Researcher: The target is a DUF2690 domain-containing protein from Streptomyces.

Target sequence: MHWRSRSTCVRPGALKESFVIVRRSVLSSVGTAVLTSALLLTPALSAEAAAPTACKGSSCTGKNPQREGCGSGAEVIDRVDPAGGGPRVELRNSARCSSAWARIQKANESWRFRIEIRGGKSYLANASPSYPAYTQMVGSSNAYRACVEQYDGRGGSWSCTGWH

Starting minibinder: MEPQFVMEVEKKLKGNRTVYGILNEYEGKYFYILDFKYGDVYSPTPAKELTDAKNEEEAEKAVIEIVKKLQ

Structure prediction before any mutation:
Amino acid sequence: MHWRSRSTCVRPGALKESFVIVRRSVLSSVGTAVLTSALLLTPALSAEAAAPTACKGSSCTGKNPQREGCGSGAEVIDRVDPAGGGPRVELRNSARCSSAWARIQKANESWRFRIEIRGGKSYLANASPSYPAYTQMVGSSNAYRACVEQYDGRGGSWSCTGWH
Amino acid sequence: MEPQFVMEVEKKLKGNRTVYGILNEYEGKYFYILDFKYGDVYSPTPAKELTDAKNEEEAEKAVIEIVKKLQ
């Protein structure tokens, strides 16, 4: 754990007024430290720190799988290759969180992909040439799938996994 | 390997919008996205590498500064 005494993001005033910050180094918020790090009004931050268990099921919908700790131990349960070739999209599932999301191989940003609930919300993201991008999660209690397309100005070329 | 979550910065913007700056580390490099929420709709940017950040602290500061400038 390395606390930056210069957590300048913690400048008096500016941090308290404008920003809520959550870091992977939660060790520094153990006990007294600033906490507790993410602040609204001081009290609210403590409450947030007190309940950081992984989300489950529908409470994961719309949340970041890495931030929630759902990516550790997740399995690839399906995959789709775009029609005509291109980056593979994996449909990942976390049993720990009862959630799923999509992850894409590195590719240029014209490739886009999504996770969707049948008849419900979907979350879209673009690929990156340098980094395997991923979407927000959906709770896995409803039917869901992952899809990929290269957007060429007209859309509608989605290739999808089956529903799960 | 998977990108590892480093930091998220949340800022409320004008017009009932919220931006989330999300910093990840992947293979020793740092990448961020900006995810704009309006109502129930999220619109993330593609991930961008923070090529000038030499360590995690610099990457965190960079994302905070990027989000700080958003209106």
């Amino acid at each position: 754990m390395h606390w930056r005494s210069r957590s300048t993001c913690v400048r008096p005033g500016a941090l308290k007024e404008s920003f809520v910050i959550v870091r992977r180094s939660v060790l520094s918020s153990v006990g007294t430290a600033v906490l507790t790090s993410a602040l609204l009004l001081t009290p609210a931050l403590s409450a947030e720190a007190a309940a950081p268990t992984a989300c489950k099921g529908s409470s994961c919908t719309g949340k970041n799988p890495q931030r929630e700790g759902c990516g550790s131990g997740a399995e690839v349960i399906d995959r789709v290759d775009p029609a005509g070739g291109g980056p593979r999209v994996e449909l990942r599932n976390s049993a720990r969180c009862s959630s799923a999301w999509a992850r894409i191989q590195k590719a240029n940003e014209s490739w886009r992909f999504r996770i969707e609930i049948r008849g419900g919300k979907s979350y879209l993201a673009n690929a990156s040439p340098s980094y395997p991008a991923y979407t927000q999660m959906v709770g896995s209690s409803n039917a869901y799938r992952a899809c990929v397309e290269q957007y060429d100005g007209r859309g509608g070329s989605w290739s999808c996994t089956g529903w799960h | 390997m998977e990108p590892q979550f480093v930091m998220e910065v949340e800022k409320k913007l004008k017009g009932n919008r919220t931006v989330y700056g999300i910093l990840n580390e992947y293979e020793g490099k740092y990448f961020y996205i900006l995810d704009f929420k309006y109502g129930d709709v999220y619109s993330p940017t593609p991930a961008k590498e923070l090529t000038d950040a030499k360590n995690e602290e610099e990457a965190e500061k960079a994302v905070i500064e990027i989000v700080k400038k958003l209106q």

Modeller: All structures and outcomes here are computed predictions, not laboratory measurements.

Researcher: What does p.Asn24Trp do in the binder's second strand?

Modeller: Predicted binding is essentially unchanged. Asn24 hydrogen-bonds to target Tyr131 and Tyr134, while tryptophan lies against those rings, so packing may compensate for the lost bonds. The starting sequence remains the template, meaning the best design so far, on which each replacement is made.

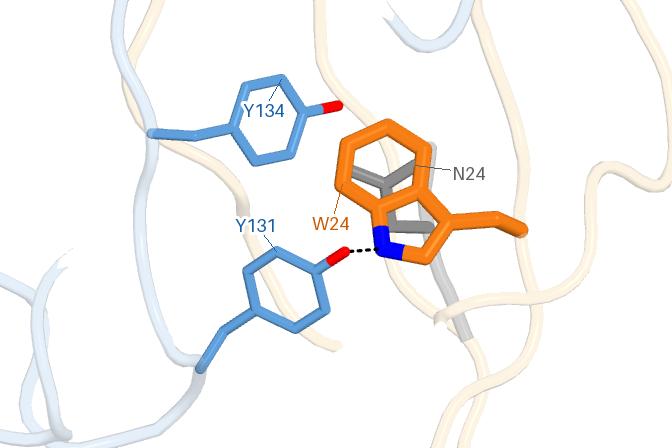
Binder p.Asn24Trp beside target Tyr131 and Tyr134, with the old side chain gray, the new one orange and target residues blue. These views use one predicted model apiece and draw its polar contacts as dashes; the text follows the consensus of the predictions, so the two can differ.

Researcher: And p.Tyr26Asn, in the same strand?

Modeller: This design is a poorer predicted binder. Tyr26 rests against target Lys106 and Pro132, and with asparagine the binder cannot be placed reliably. A small amide probably cannot cover the surface that the ring does.

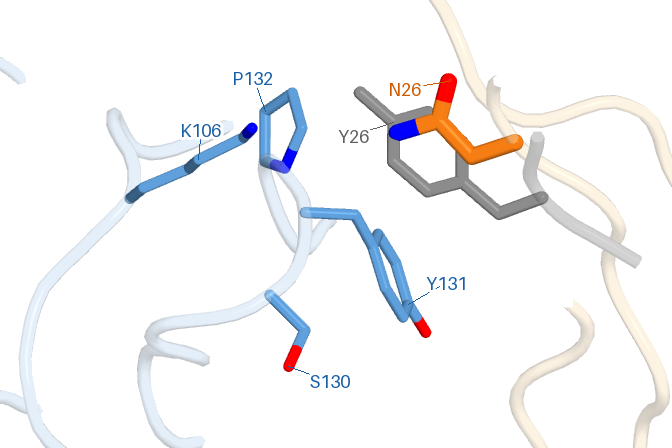
Binder p.Tyr26Asn with target Lys106, Ser130, Tyr131 and Pro132.

Researcher: What about p.Glu25Trp in the second strand together with p.Glu57Tyr in the helix?

Modeller: The pair comes out behind in the prediction. Glu25 only grazes target Arg24, and Glu57 has no consistent partner, yet the variant's position on the target becomes uncertain. The contacts do not explain this, and neither replacement can be singled out.

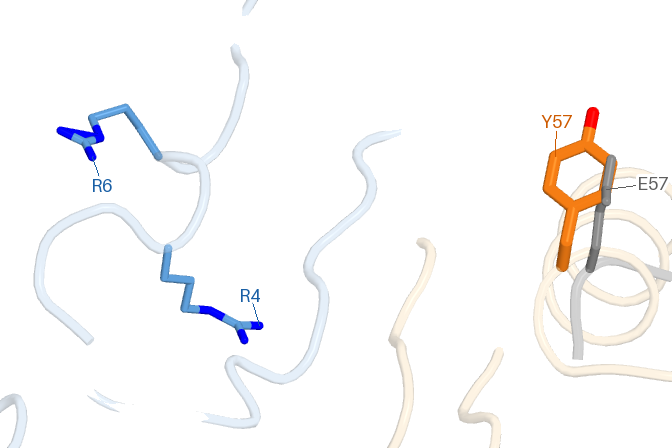
Binder p.Glu57Tyr with target Arg4 and Arg6.

Researcher: How does p.Lys11Trp fare in the first strand?

Modeller: Predicted binding stays about level. Tryptophan keeps lysine's contact with target Phe19 and adds Ser18. Elsewhere, binder Tyr20 and Ile22 reach target Arg67 and binder Tyr42 reaches target Lys63, while binder Phe5 leaves target Gln66 and Arg67. These shifts may cancel out.

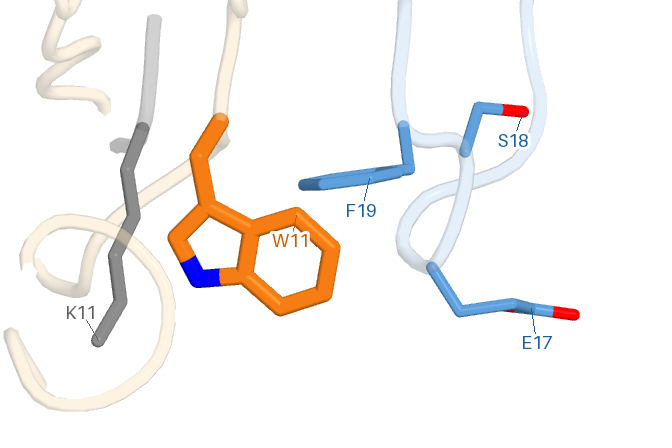
Binder p.Lys11Trp with target Glu17, Ser18 and Phe19.

Researcher: What follows from p.Glu8Met in the first strand plus p.Asp35Phe in the third?

Modeller: The modelled interface is about as good as before. Met8 retains the backbone hydrogen bond to target Val22 but loses glutamate's salt bridge and packing with target Arg67. Phe35 packs against target Gln136, where aspartate made a hydrogen bond. Their separate effects are unknown, and the template stands.

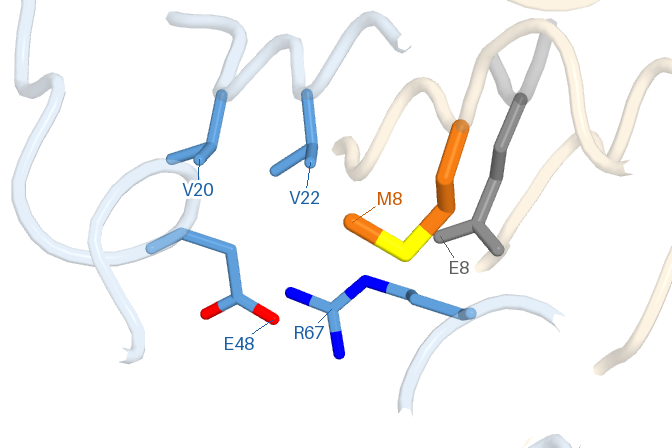
Binder p.Glu8Met with target Val20, Val22, Glu48 and Arg67.

Researcher: And p.Glu2Leu, in the binder's N-terminal loop?

Modeller: Predicted binding is reduced. Glu2 forms salt bridges with target Arg92 and Arg103, whereas the leucine design has no dependable bound arrangement. A hydrocarbon side chain presumably suits this positive patch less well than a carboxylate.

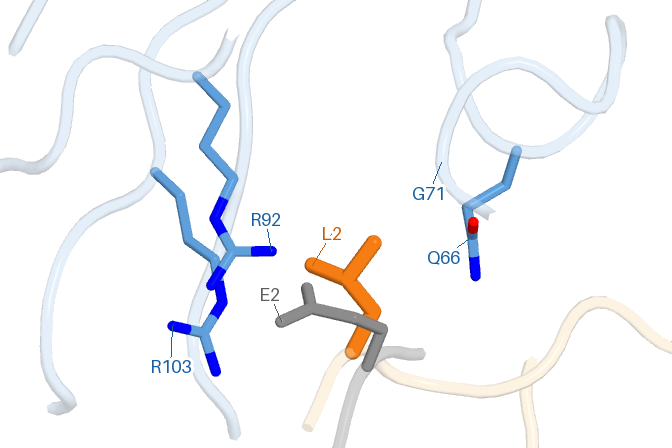
Binder p.Glu2Leu with target Gln66, Gly71, Arg92 and Arg103.

Researcher: What happens with p.Val9Ile in the first strand?

Modeller: It is a better predicted binder and becomes the template. Both residues sit against target Phe19 and Ile21. Isoleucine keeps the beta branching that suits a strand, and its extra carbon may fill this hydrophobic patch more snugly.

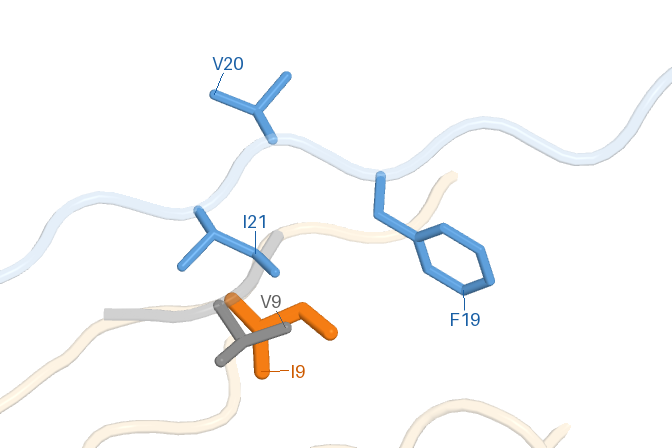
Binder p.Val9Ile with target Phe19, Val20 and Ile21.

Researcher: What about p.Glu60Pro in the helix?

Modeller: Predicted binding hardly moves, so the template stays. The salt bridge to target Arg23 gives way to proline packing, and binder Glu56 gains a backbone hydrogen bond with that arginine. Proline often strains helices, but no net penalty appears here.

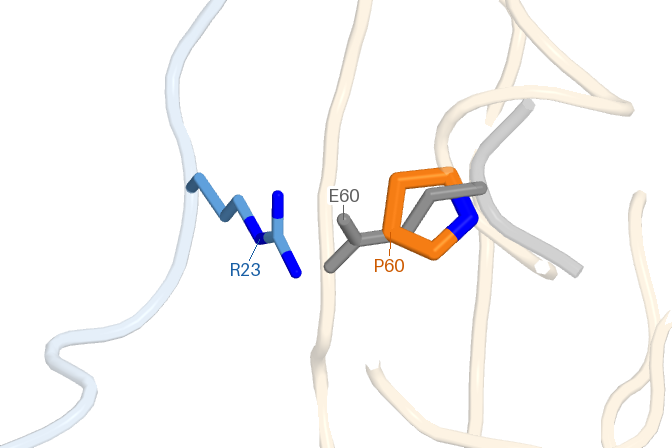
Binder p.Glu60Pro with target Arg23.

Researcher: And p.Pro44Asp in the fourth strand?

Modeller: The modelled interface deteriorates. Pro44 brushes target Leu124, Ala125 and Asn126, while aspartate only skims Gln136. Binder Pro46 also loses its packing against target Asn126. Such faint contacts explain little, though proline's rigidity may help shape this segment.

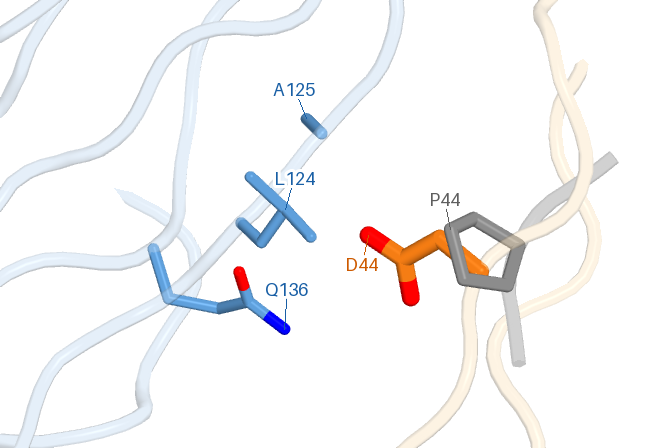
Binder p.Pro44Asp with target Leu124, Ala125 and Gln136.

Researcher: How does the design combining p.Glu2Gln in the loop and p.Glu60Ser in the helix do?

Modeller: It comes out behind in the prediction. Gln2 stays near target Arg92 and Arg103 without salt bridges, Ser60 lets go of target Arg23, and binder Met7 loses target Ile21. Since position 60 tolerates proline, I suspect the missing charge at position 2, but this design does not isolate it.

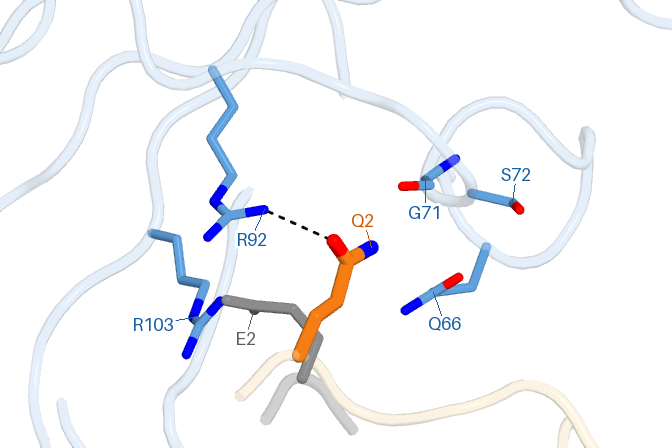
Binder p.Glu2Gln with target Gln66, Gly71, Ser72, Arg92 and Arg103.

Researcher: What of p.Glu2Asp, paired with p.Ile9Gln in the first strand?

Modeller: This is a poorer predicted binder. Asp2 preserves the salt bridges to target Arg92 and Arg103. Gln9 still meets target Phe19 and Ile21, but binder Lys68 loses Phe19, while binder Tyr42 gains target Gly62. A polar amide on a hydrophobic patch is a plausible cost, although the shorter acid could also contribute.

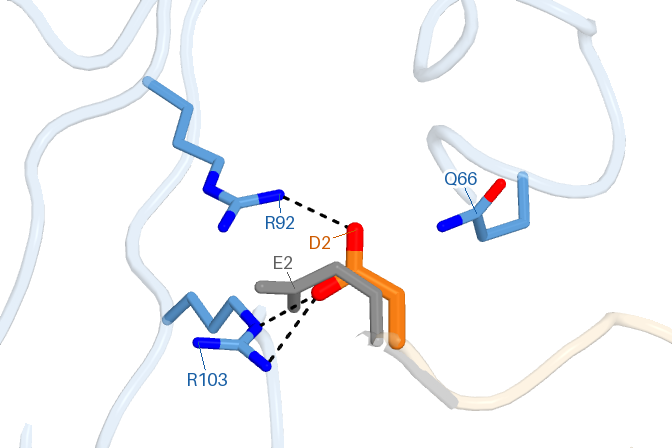
Binder p.Glu2Asp with target Gln66, Arg92 and Arg103.

Researcher: What does p.Tyr26Gln do in the second strand?

Modeller: Predicted binding is sharply reduced. In the template, Tyr26 lies against target Lys106, Tyr131 and Pro132; with glutamine, no trustworthy placement emerges. Glutamine is longer than asparagine, but likewise lacks the broad, flat face that this site seems to favor.

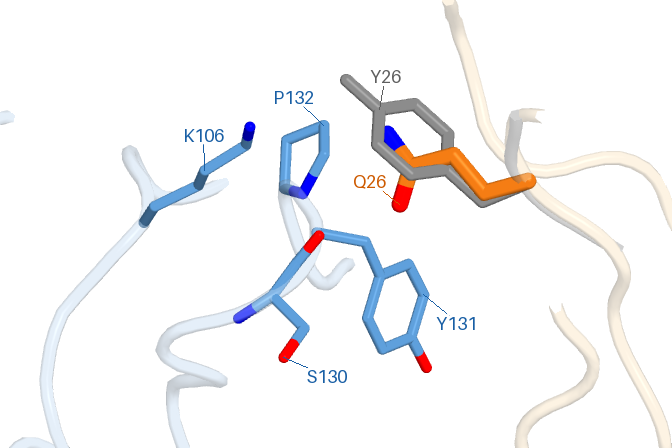
Binder p.Tyr26Gln, laid onto the earlier design's pose, with target Lys106, Ser130, Tyr131 and Pro132.

Researcher: And p.Glu8Ser in the first strand?

Modeller: The modelled interface improves greatly, making this the template. Serine keeps the backbone bond to target Val22 and the packing against Arg67, exchanging the salt bridge for a hydrogen bond. Binder Tyr20 and Ile22 now press against target Arg67, and Ile22 also reaches target Asn64. Meanwhile, binder Phe5, Met7 and Asp35 lose contacts with target Val22, Ile21 and Gln136, respectively.

A small polar residue may hold the arginine while letting it settle against the binder's sheet. That would fit the earlier methionine, which is longer and makes no such bond.

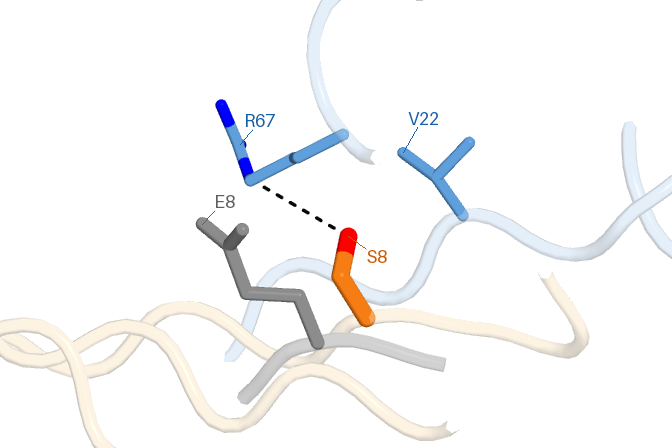
Binder p.Glu8Ser with target Val22 and Arg67.

Researcher: What about p.Tyr26Ser with p.Glu27Arg in the adjoining loop?

Modeller: The design comes out far behind in the prediction. In the template, Tyr26 covers target Lys106, Tyr131 and Pro132, and Glu27 forms a salt bridge with that lysine. The variant cannot be positioned with confidence. Losing the ring and bringing a positive charge near the lysine could each contribute.

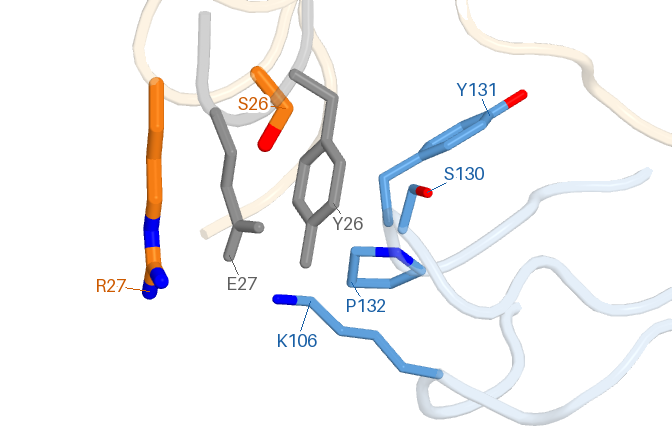
Binder p.Tyr26Ser and p.Glu27Arg with target Lys106, Ser130, Tyr131 and Pro132.

Researcher: How do p.Pro3Glu and p.Glu10Asp fare together in the first strand?

Modeller: Predicted binding is improved, and both enter the template. Pro3 has a backbone hydrogen bond to target Gln66 and touches Tyr131 and Pro132. Glu3 hydrogen-bonds to target Gln66, packs against Gln66, Tyr131 and Tyr134, and forms a salt bridge with Arg103. Asp10 keeps the backbone bond to target Val20 and adds a salt bridge with Arg67.

Binder Phe5 and Asn24 also gain packing against target Arg24 and Gln66, respectively. Better charge pairing probably helps, but neither replacement can take sole credit.

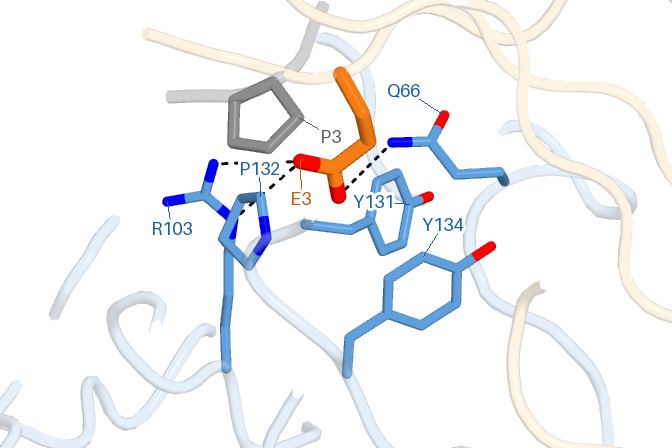
Binder p.Pro3Glu with target Gln66, Arg103, Tyr131, Pro132 and Tyr134.

Researcher: And p.Lys12Tyr, further along that strand?

Modeller: Predicted binding is effectively unchanged, so the template keeps lysine. Lys12 scarcely reaches target Ser18, whereas Tyr12 pairs with its backbone and leans on target Val20. Binder Glu3 gains a backbone bond to target Gln66, and binder Lys11 packs against target Glu17. Why these additions bring no clear benefit is not apparent.

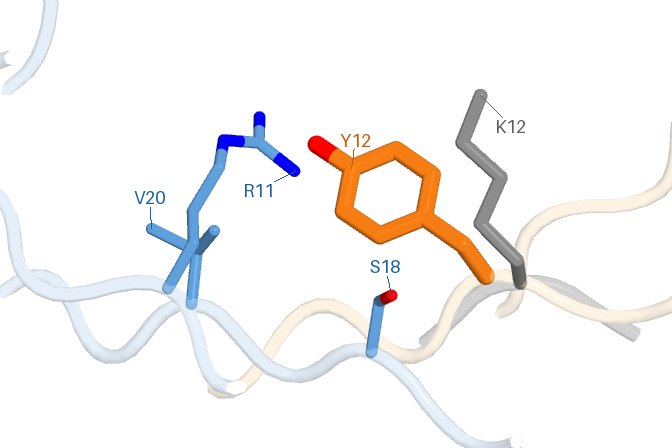
Binder p.Lys12Tyr with target Arg11, Ser18 and Val20.

Researcher: Which design is best overall?

Modeller: The one carrying p.Pro3Glu, p.Glu8Ser, p.Val9Ile and p.Glu10Asp. It is a far better predicted binder than the start, and its interface is modelled with confidence.

Final sequence: MEEQFVMSIDKKLKGNRTVYGILNEYEGKYFYILDFKYGDVYSPTPAKELTDAKNEEEAEKAVIEIVKKLQ

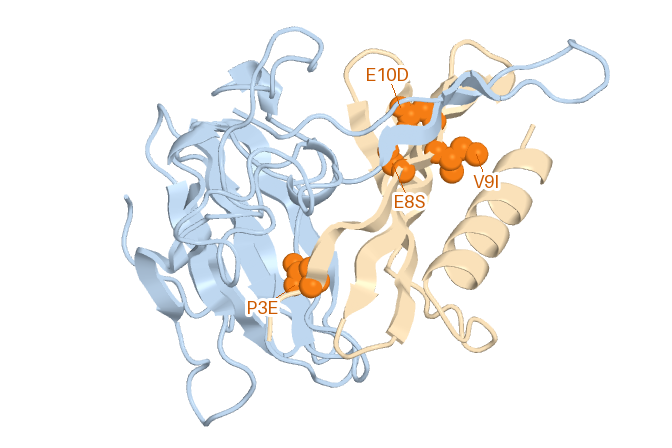
The whole final complex, with the target pale blue, the binder pale orange and side chains that differ from the start as orange spheres.

Researcher: What does this target want from a binder?

Modeller: The predictions favor a strand whose positions 6, 8 and 10 pair with the backbone of target Arg24, Val22 and Val20. Along it, they prefer hydrophobic isoleucine at 9, against target Phe19 and Ile21, and small, polar serine at 8, beside target Arg67. They also favor an acid at 2, facing target Arg92, and, as a pair, Glu3 and Asp10, facing target Arg103 and Arg67. On the second strand, they favor aromatic Tyr26 against target Tyr131 and Pro132.

They argue against smaller polar residues at binder position 26, uncharged ones at 2 and aspartate at 44. Glutamine at 9, arginine at 27 and aromatics at 25 and 57 are suspect, though seen only in combinations. Adding aromatic bulk at 11, 12 or 24 brings no clear predicted gain.